# Refining a minibinder against a YugN-like protein

A methionine sits in a loop just past the end of a strand in the target, a YugN-like family protein from Bacillaceae. A 94-residue minibinder pairs with that strand and gathers several side chains around the methionine. All structures and binding changes here come from computation, with none measured at the bench.

Target sequence: MQFEESRLNGKVLPFSMLEHIMHQHGIIRAGQWDYERITYDYKFEDMTNGDVYYLRIPCRVVEGEVERAHAKIEVLNPYLGKHYYPHGVEYNEEFPKNIVKHCKKLIDQIAAEIH

Starting binder: GGPRDEWNLYFEMDSEEELDKIADKVRELVRDPDAKEELKEFILKHAGPPFSYTKEELEELVEAQGNYIMNVHPPELTEDGKWGMKINLILKDN

Co-folded model of the target and the binder:
């Protein structure tokens, strides 16, 4: 599921500020990134059945290099997926309503803290 | 009170390792609908500001055990040299 035309899309900020804001909201960098891309993950653990969901916030480096405090990072539209062990994350399905509601709240809160 | 479809718990410990054990214990208790009293007592004993709940609010929290989606925030070093961690509980469905 993609959150198209989110308030996050197109926001640009220093890497150090982005990292701080994401961490304050329980969001961490995903384990795979390069000089041009960062993806942030918010993990949902369904305690009823063990299902795992990720709100993923893709970003791209528009100036500088990843991990440099002053690198300029552009935030892109978030997306939500469900993790299927061992196959990976699937994005084209229906999601629990309260997960989608929480994602929208997170997106709006983070967007309000930028600028 | 906290939100009826969402609860926040905050824990402060001397190390990240202790917070990892707290998170694992909360996972164990939240998924077990027979552990309502144990979860309530665990929260009263270990959780603290900025999220404080009355015993009545904790009764509401534990009544929905087995129906939560959980997010564990990464531990952060506080200004006092302790480690802090927020756990968010989201009611799965009405």
């Amino acid at each position: 599921m993609q959150f198209e035309e989110s308030r996050l899309n197109g926001k640009v900020l220093p890497f150090s500020m982005l990292e701080h804001i994401m961490h304050q909201h329980g969001i961490i960098r995903a384990g795979q990134w390069d000089y041009e891309r960062i993806t942030y993950d918010y993990k949902f653990e369904d305690m009823t059945n063990g299902d795992v969901y990720y709100l993923r916030i893709p970003c791209r480096v528009v100036e500088g290099e990843v991990e440099r405090a002053h690198a300029k990072i552009e935030v892109l539209n978030p997306y939500l997926g469900k993790h299927y062990y061992p196959h990976g994350v699937e994005y084209n399905e229906e999601f629990p309503k309260n997960i989608v509601k929480h994602c929208k709240k997170l997106i709006d809160q983070i967007a309000a803290e930028i600028h | 009170g906290g939100p009826r479809d969402e609860w926040n718990l905050y824990f402060e410990m001397d190390s990240e390792e202790e917070l990892d054990k707290i998170a694992d214990k909360v996972r164990e208790l939240v998924r077990d609908p027979d552990a309502k009293e144990e979860l309530k007592e665990f929260i009263l004993k270990h959780a603290g500001p900025p999220f404080s709940y009355t015993k009545e609010e904790l009764e509401e929290l534990v009544e929905a055990q087995g129906n939560y989606i959980m997010n564990v925030h990464p531990p952060e070093l506080t200004e006092d040299g302790k480690w802090g961690m927020k756990i968010n509980l989201i009611l799965k469905d009405n």

The methionine is target M47, contacted by binder R27, V30, R31 and M70. Binder Y68 and M70 form backbone hydrogen bonds with target M47 and E45, respectively, while binder I69 and I90 lie against target F44. Every replacement below is in the binder, and each candidate is built on and compared with the running best.

## 1. I69N

Binder I69, in the pairing strand, rests against target F44, D46 and I99. With asparagine there, predicted binding is about unchanged. N69 keeps only I99, and the binder loses a salt bridge to target K101 and a hydrogen bond to Y42. The contacts do not explain this tolerance. I69 stays.

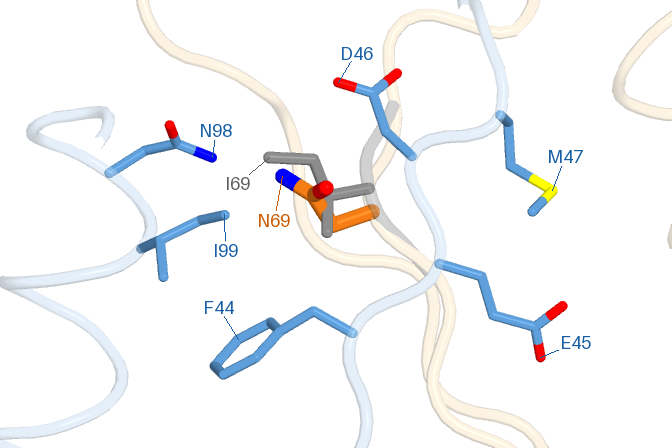
I69N near target F44, D46 and I99, with the old side chain gray, the new one orange and target residues blue. Only one of the repeated predictions is pictured each time, with dashes for its possible hydrogen bonds; only those that persist from model to model count as bonds in the text.

## 2. M70E

Binder M70 pairs with the backbone of target E45 and leans on M47. Glutamate makes predicted binding much weaker, and no reliable pose emerges. A negative charge is probably unwelcome beside a greasy methionine and the acidic E45 and D46.

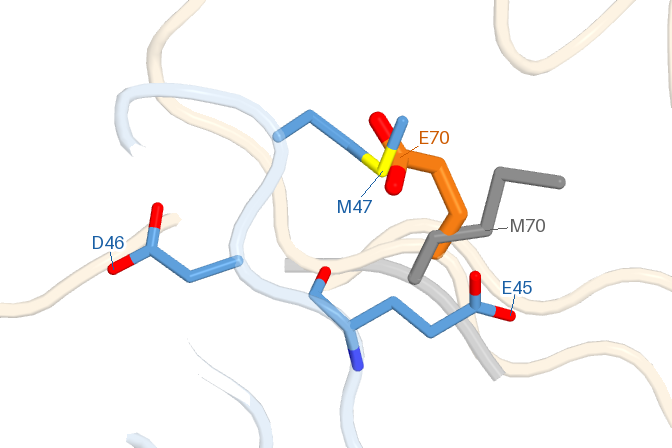
M70E drawn on the earlier pose, beside target E45, D46 and M47.

## 3. M70L

The same methionine, beside target E45 and M47, now becomes leucine. Predicted binding is stronger. L70 preserves both interactions, while binder K92 settles against target T48 and binder P74 leaves G26. Leucine is nonpolar but less flexible than methionine, so it may cost less to hold in place. M70L enters the running best.

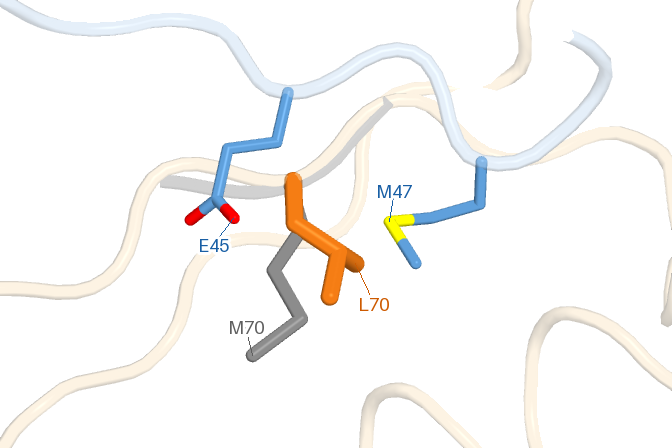
M70L beside target E45 and M47.

## 4. G66Q

Binder G66, in a loop, only grazes target T48. Glutamine leaves predicted binding essentially level. Q66 lies against T48 and binder I69 gains neighbors, but binder Y68 loses its backbone bond to target M47. These changes may cancel, and G66 stays.

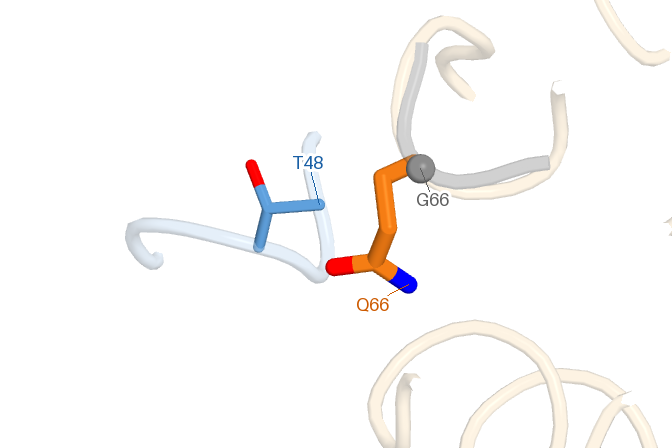
G66Q beside target T48.

## 5. L70K+D93T

Binder L70 contacts target E45 and M47, while binder D93 brushes target N98. Together, the replacements give a large predicted loss. Both positions keep their contacts, and only the packing of binder K92 on target T48 goes. Lysine's charge may suit M47 poorly, but this candidate cannot separate the two replacements.

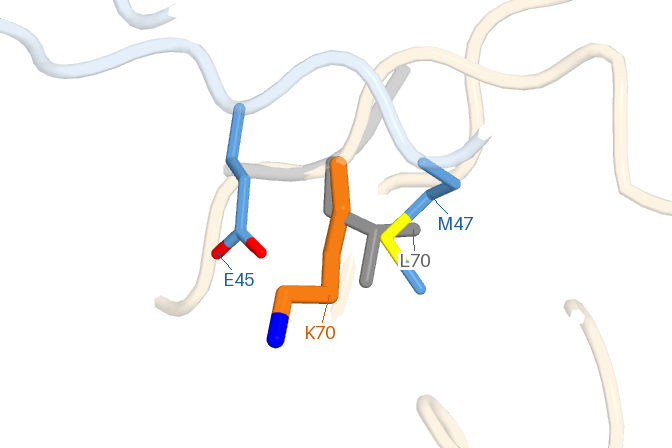
L70K beside target E45 and M47.

## 6. N67Q+Y68D

Binder N67 has marginal contact with target T48, and binder Y68 bonds to the backbone of M47. The pair is predicted to destabilize the complex severely, leaving no dependable pose. Aspartate favors strands less than tyrosine does and might disturb the pairing, though neither replacement is tested alone.

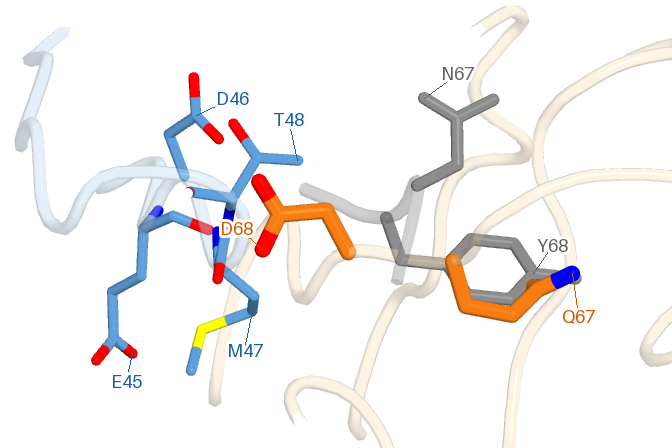
N67Q+Y68D placed on the earlier pose, near target E45, D46, M47 and T48.

## 7. R27E+R31A

In the binder's first helix, R27 forms a salt bridge with target E45 and contacts M47, which binder R31 just reaches. Predicted binding is sharply reduced, and the binder's placement becomes uncertain. E27 would confront E45 with a like charge, and A31 would offer M47 less cover. Either could contribute.

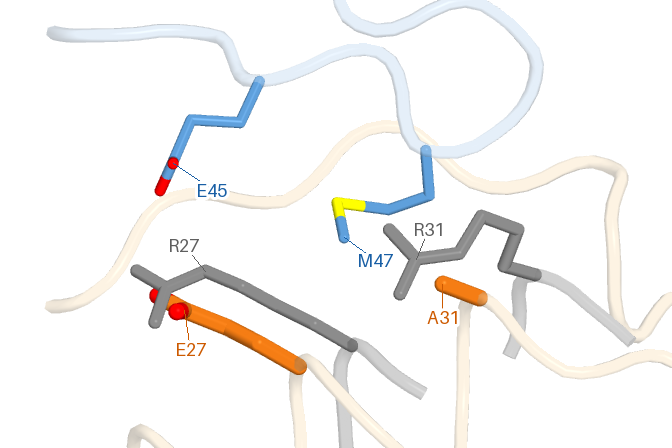
R27E+R31A near target E45 and M47.

## 8. L70F

Phenylalanine takes the place of binder L70, next to target E45 and M47. The result is a predicted loss. F70 retains both contacts and binder R31 gains a hydrogen bond to the M47 backbone, but binder N71 loses its bond to target Y42 and binder K92 its packing on T48. The ring may be too bulky here. L70 stays.

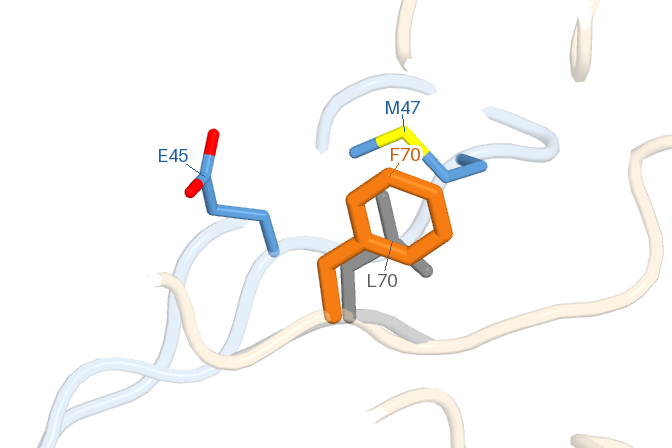
L70F beside target E45 and M47.

## 9. N88V

Binder N88 sits in a strand, at the fringe of target Y42 and H102. Valine is predicted to stabilize the complex. It makes equally little contact, though binder I90 now reaches target N98 and binder K92 again loses packing on T48. Valine favors strands and may help indirectly by steadying this one. N88V is carried forward.

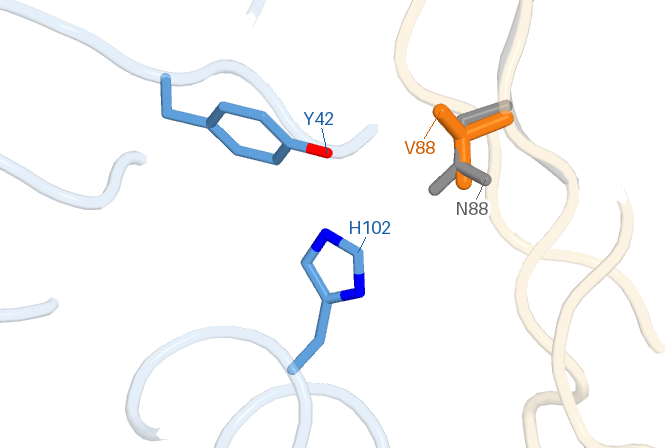
N88V near target Y42 and H102.

## 10. H73N

Binder H73 lies in a loop against target H25 and G26. With asparagine, predicted binding holds roughly steady. N73 keeps G26 alone, suggesting that the H25 contact contributes little. H73 stays.

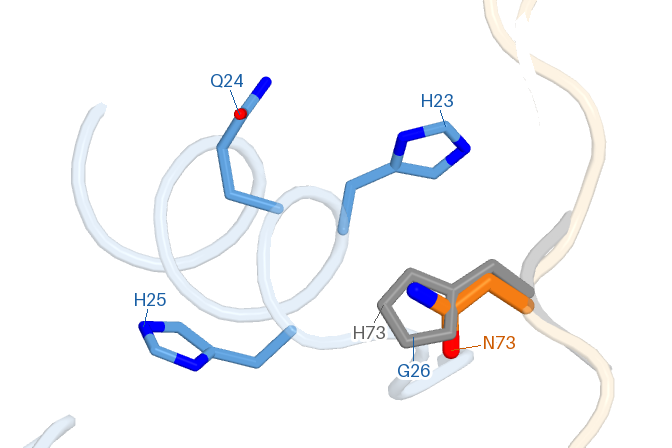
H73N near target H23, Q24, H25 and G26.

## 11. P74Y

Binder P74 nestles against target H23, G26 and I28. Tyrosine brings neither a clear predicted gain nor a loss. Y74 finds no lasting contact, while binder K92 regains packing on target T48. This edge of the interface seems forgiving, and P74 stays.

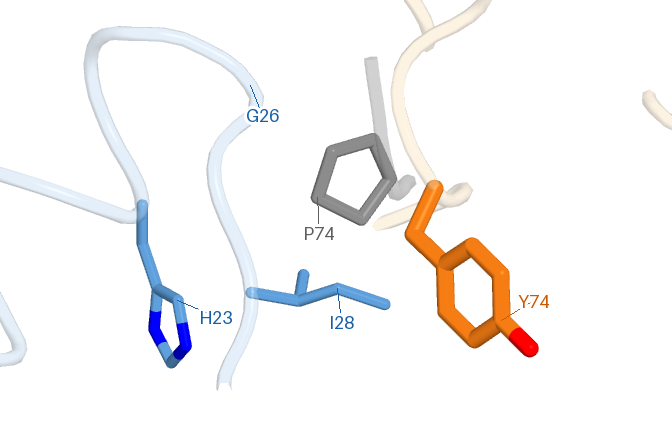
P74Y near target H23, G26 and I28.

## 12. L70K

Lysine alone now replaces binder L70, the partner of target E45 and M47. Predicted binding is far weaker, with no trustworthy pose. Lysine is thus sufficient for a large predicted loss, without D93T. Since glutamate also fares poorly, the position seems to need nonpolar packing, despite the acids nearby.

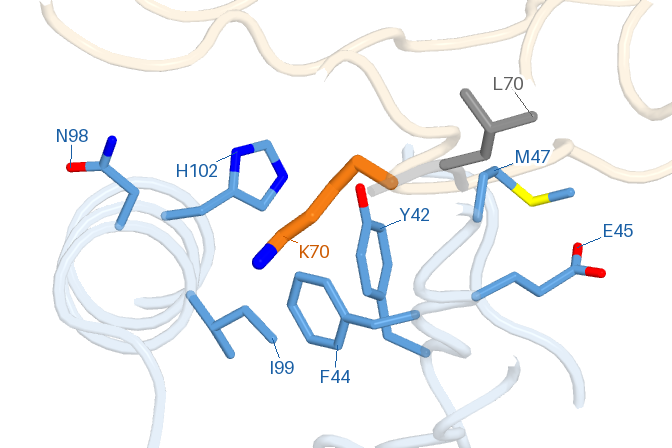
L70K overlaid on the earlier pose, near target F44, E45, M47 and I99.

## 13. N71S+E76R

Binder N71 contacts target Y42 and hydrogen bonds to it and to the K43 backbone. Binder E76 rests on target H23 and bonds to Q24. Predicted binding is improved. S71 keeps the asparagine's interactions, and R76 both bonds to and lies against Q24. Binder H73 trades target H25 for packing and a hydrogen bond with Y42, and binder D5 reaches target N98. The smaller serine may make room for H73, but the credit cannot be divided. Both replacements join the running best.

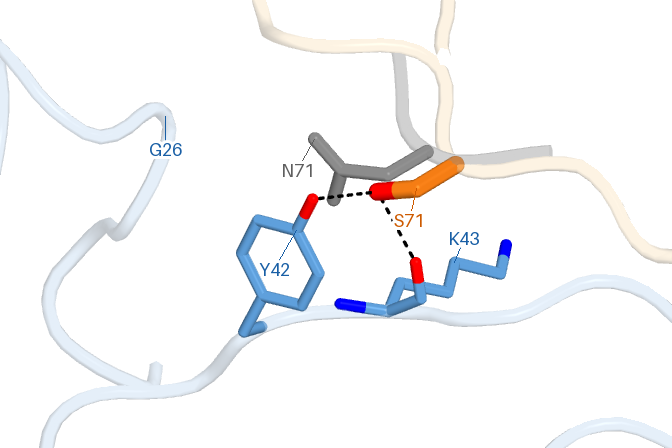
N71S near target G26, Y42 and K43.

## 14. I69G+V88A

Binder I69 fits against target F44, D46, P96 and I99, while binder V88 skims Y42 and H102. Shortening both causes a steep predicted loss. G69 and A88 hardly meet the target, and binder I90 slips from target F44 toward I99, among other rearrangements. Because asparagine is tolerated at 69, lost packing alone is a doubtful explanation. Glycine's flexibility, alanine's weaker strand preference or both may loosen the sheet.

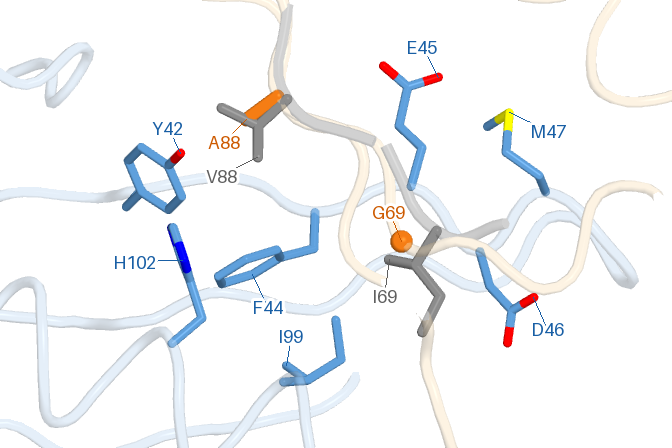
I69G+V88A near target Y42, F44, D46, I99 and H102.

## 15. L70K+R76E

Binder L70 contacts target E45 and M47, and binder R76 engages target Q24. Predicted binding is greatly reduced, and no pose is convincing. Lysine at 70 could account for this by itself, so the candidate says little about restoring glutamate at 76.

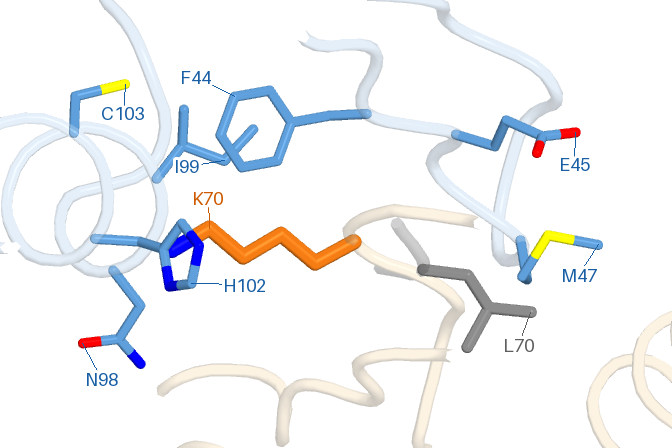
L70K set on the earlier pose, near target F44, E45, M47 and I99.

## 16. L70K

Binder L70, still against target E45 and M47, becomes lysine, this time with S71 and R76 present. The replacement is predicted to destabilize the complex strongly. The binder shifts, K70 has no persistent partner, and contacts with target Y42, I28 and T48 are lost. The additions to the running best apparently cannot offset a charge here.

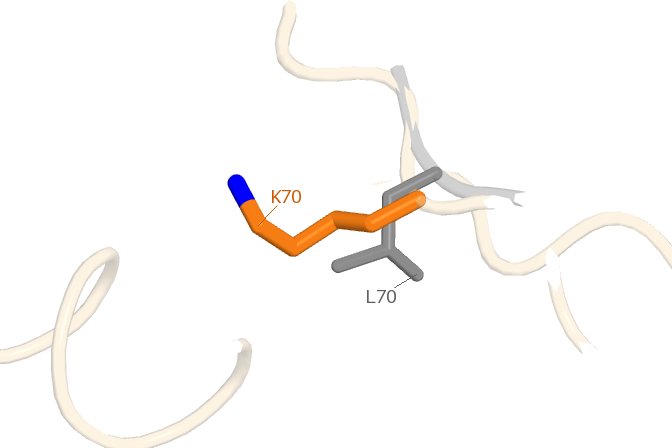
L70K with the old binder overlaid on the new pose, and no target residue near enough to draw.

## 17. R31F+R76A

Binder R31 lies against target M47, and binder R76 bonds to target Q24. Predicted binding is much weaker. The binder docks differently and the positions swap partners, with F31 on Q24 and A76 on M47. The arginines may help set the orientation, though their separate roles are unresolved.

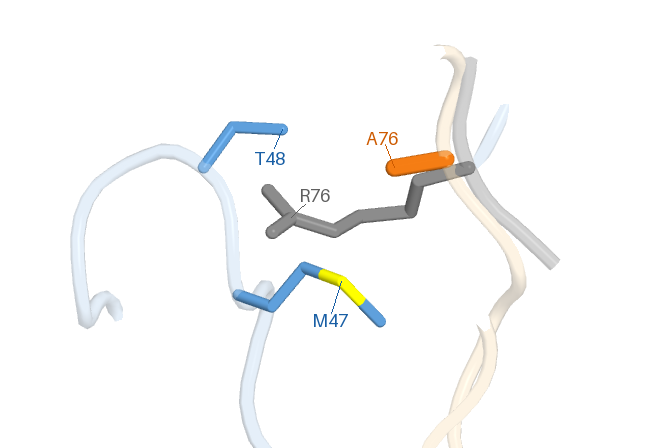
R76A near target M47 and T48, with the old binder overlaid on the new pose.

## 18. L91V

Binder L91 hydrogen bonds to target N98 through its backbone. Valine makes little difference to predicted binding. The bond survives, as expected for a main-chain interaction, although binder D5 loses contact with N98. L91 stays.

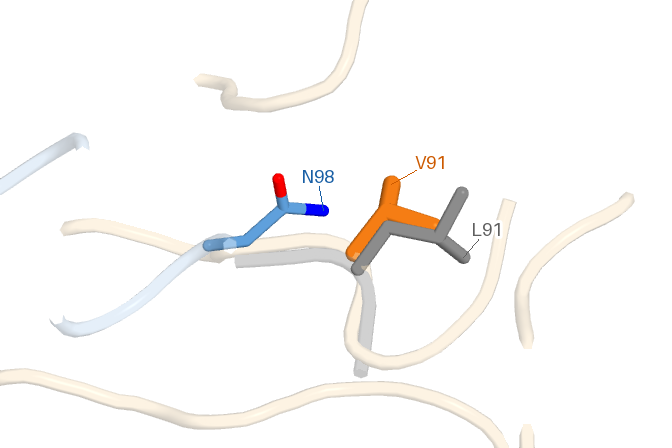
L91V beside target N98.

## What this target wants

The best design is candidate 13, carrying M70L+N71S+E76R+N88V. Its modelled interface is confident, and its predicted binding is much stronger than at the start.

Final binder: GGPRDEWNLYFEMDSEEELDKIADKVRELVRDPDAKEELKEFILKHAGPPFSYTKEELEELVEAQGNYILSVHPPRLTEDGKWGMKIVLILKDN

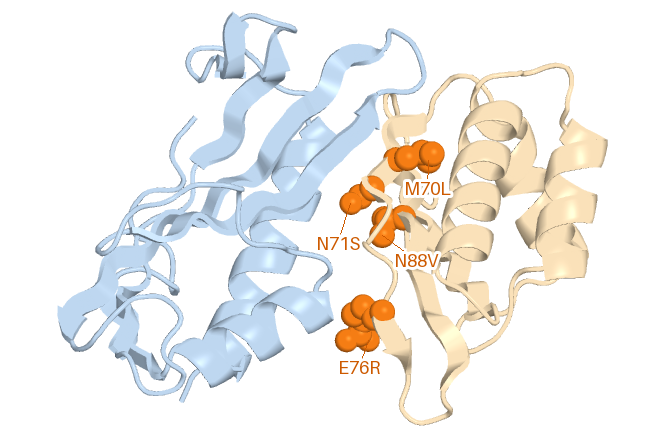
The final complex, with the target pale blue, the binder pale orange and the changed side chains as orange spheres.

The predictions favor a binder strand, residues 68 to 71, paired along target K43 to M47. The clearest preference is at binder position 70, beside target M47: a medium-sized nonpolar side chain, with leucine ahead of methionine and phenylalanine.

Around this strand, the favored design has binder I69 and I90 on target F44, strand-forming valine at 88, and small, polar S71 together with R76, facing target Y42 and Q24. Salt bridges join binder R27, K92, D5 and E6 to target E45, D46, K101 and K105, respectively, though none is tested alone. Binder positions 66, 69, 73, 74 and 91 each tolerate the single replacement tried.

Above all, the predictions argue against a charge of either sign at 70. They also disfavor paired changes that remove the arginines near target M47 and Q24, or that put aspartate or glycine into the pairing strand.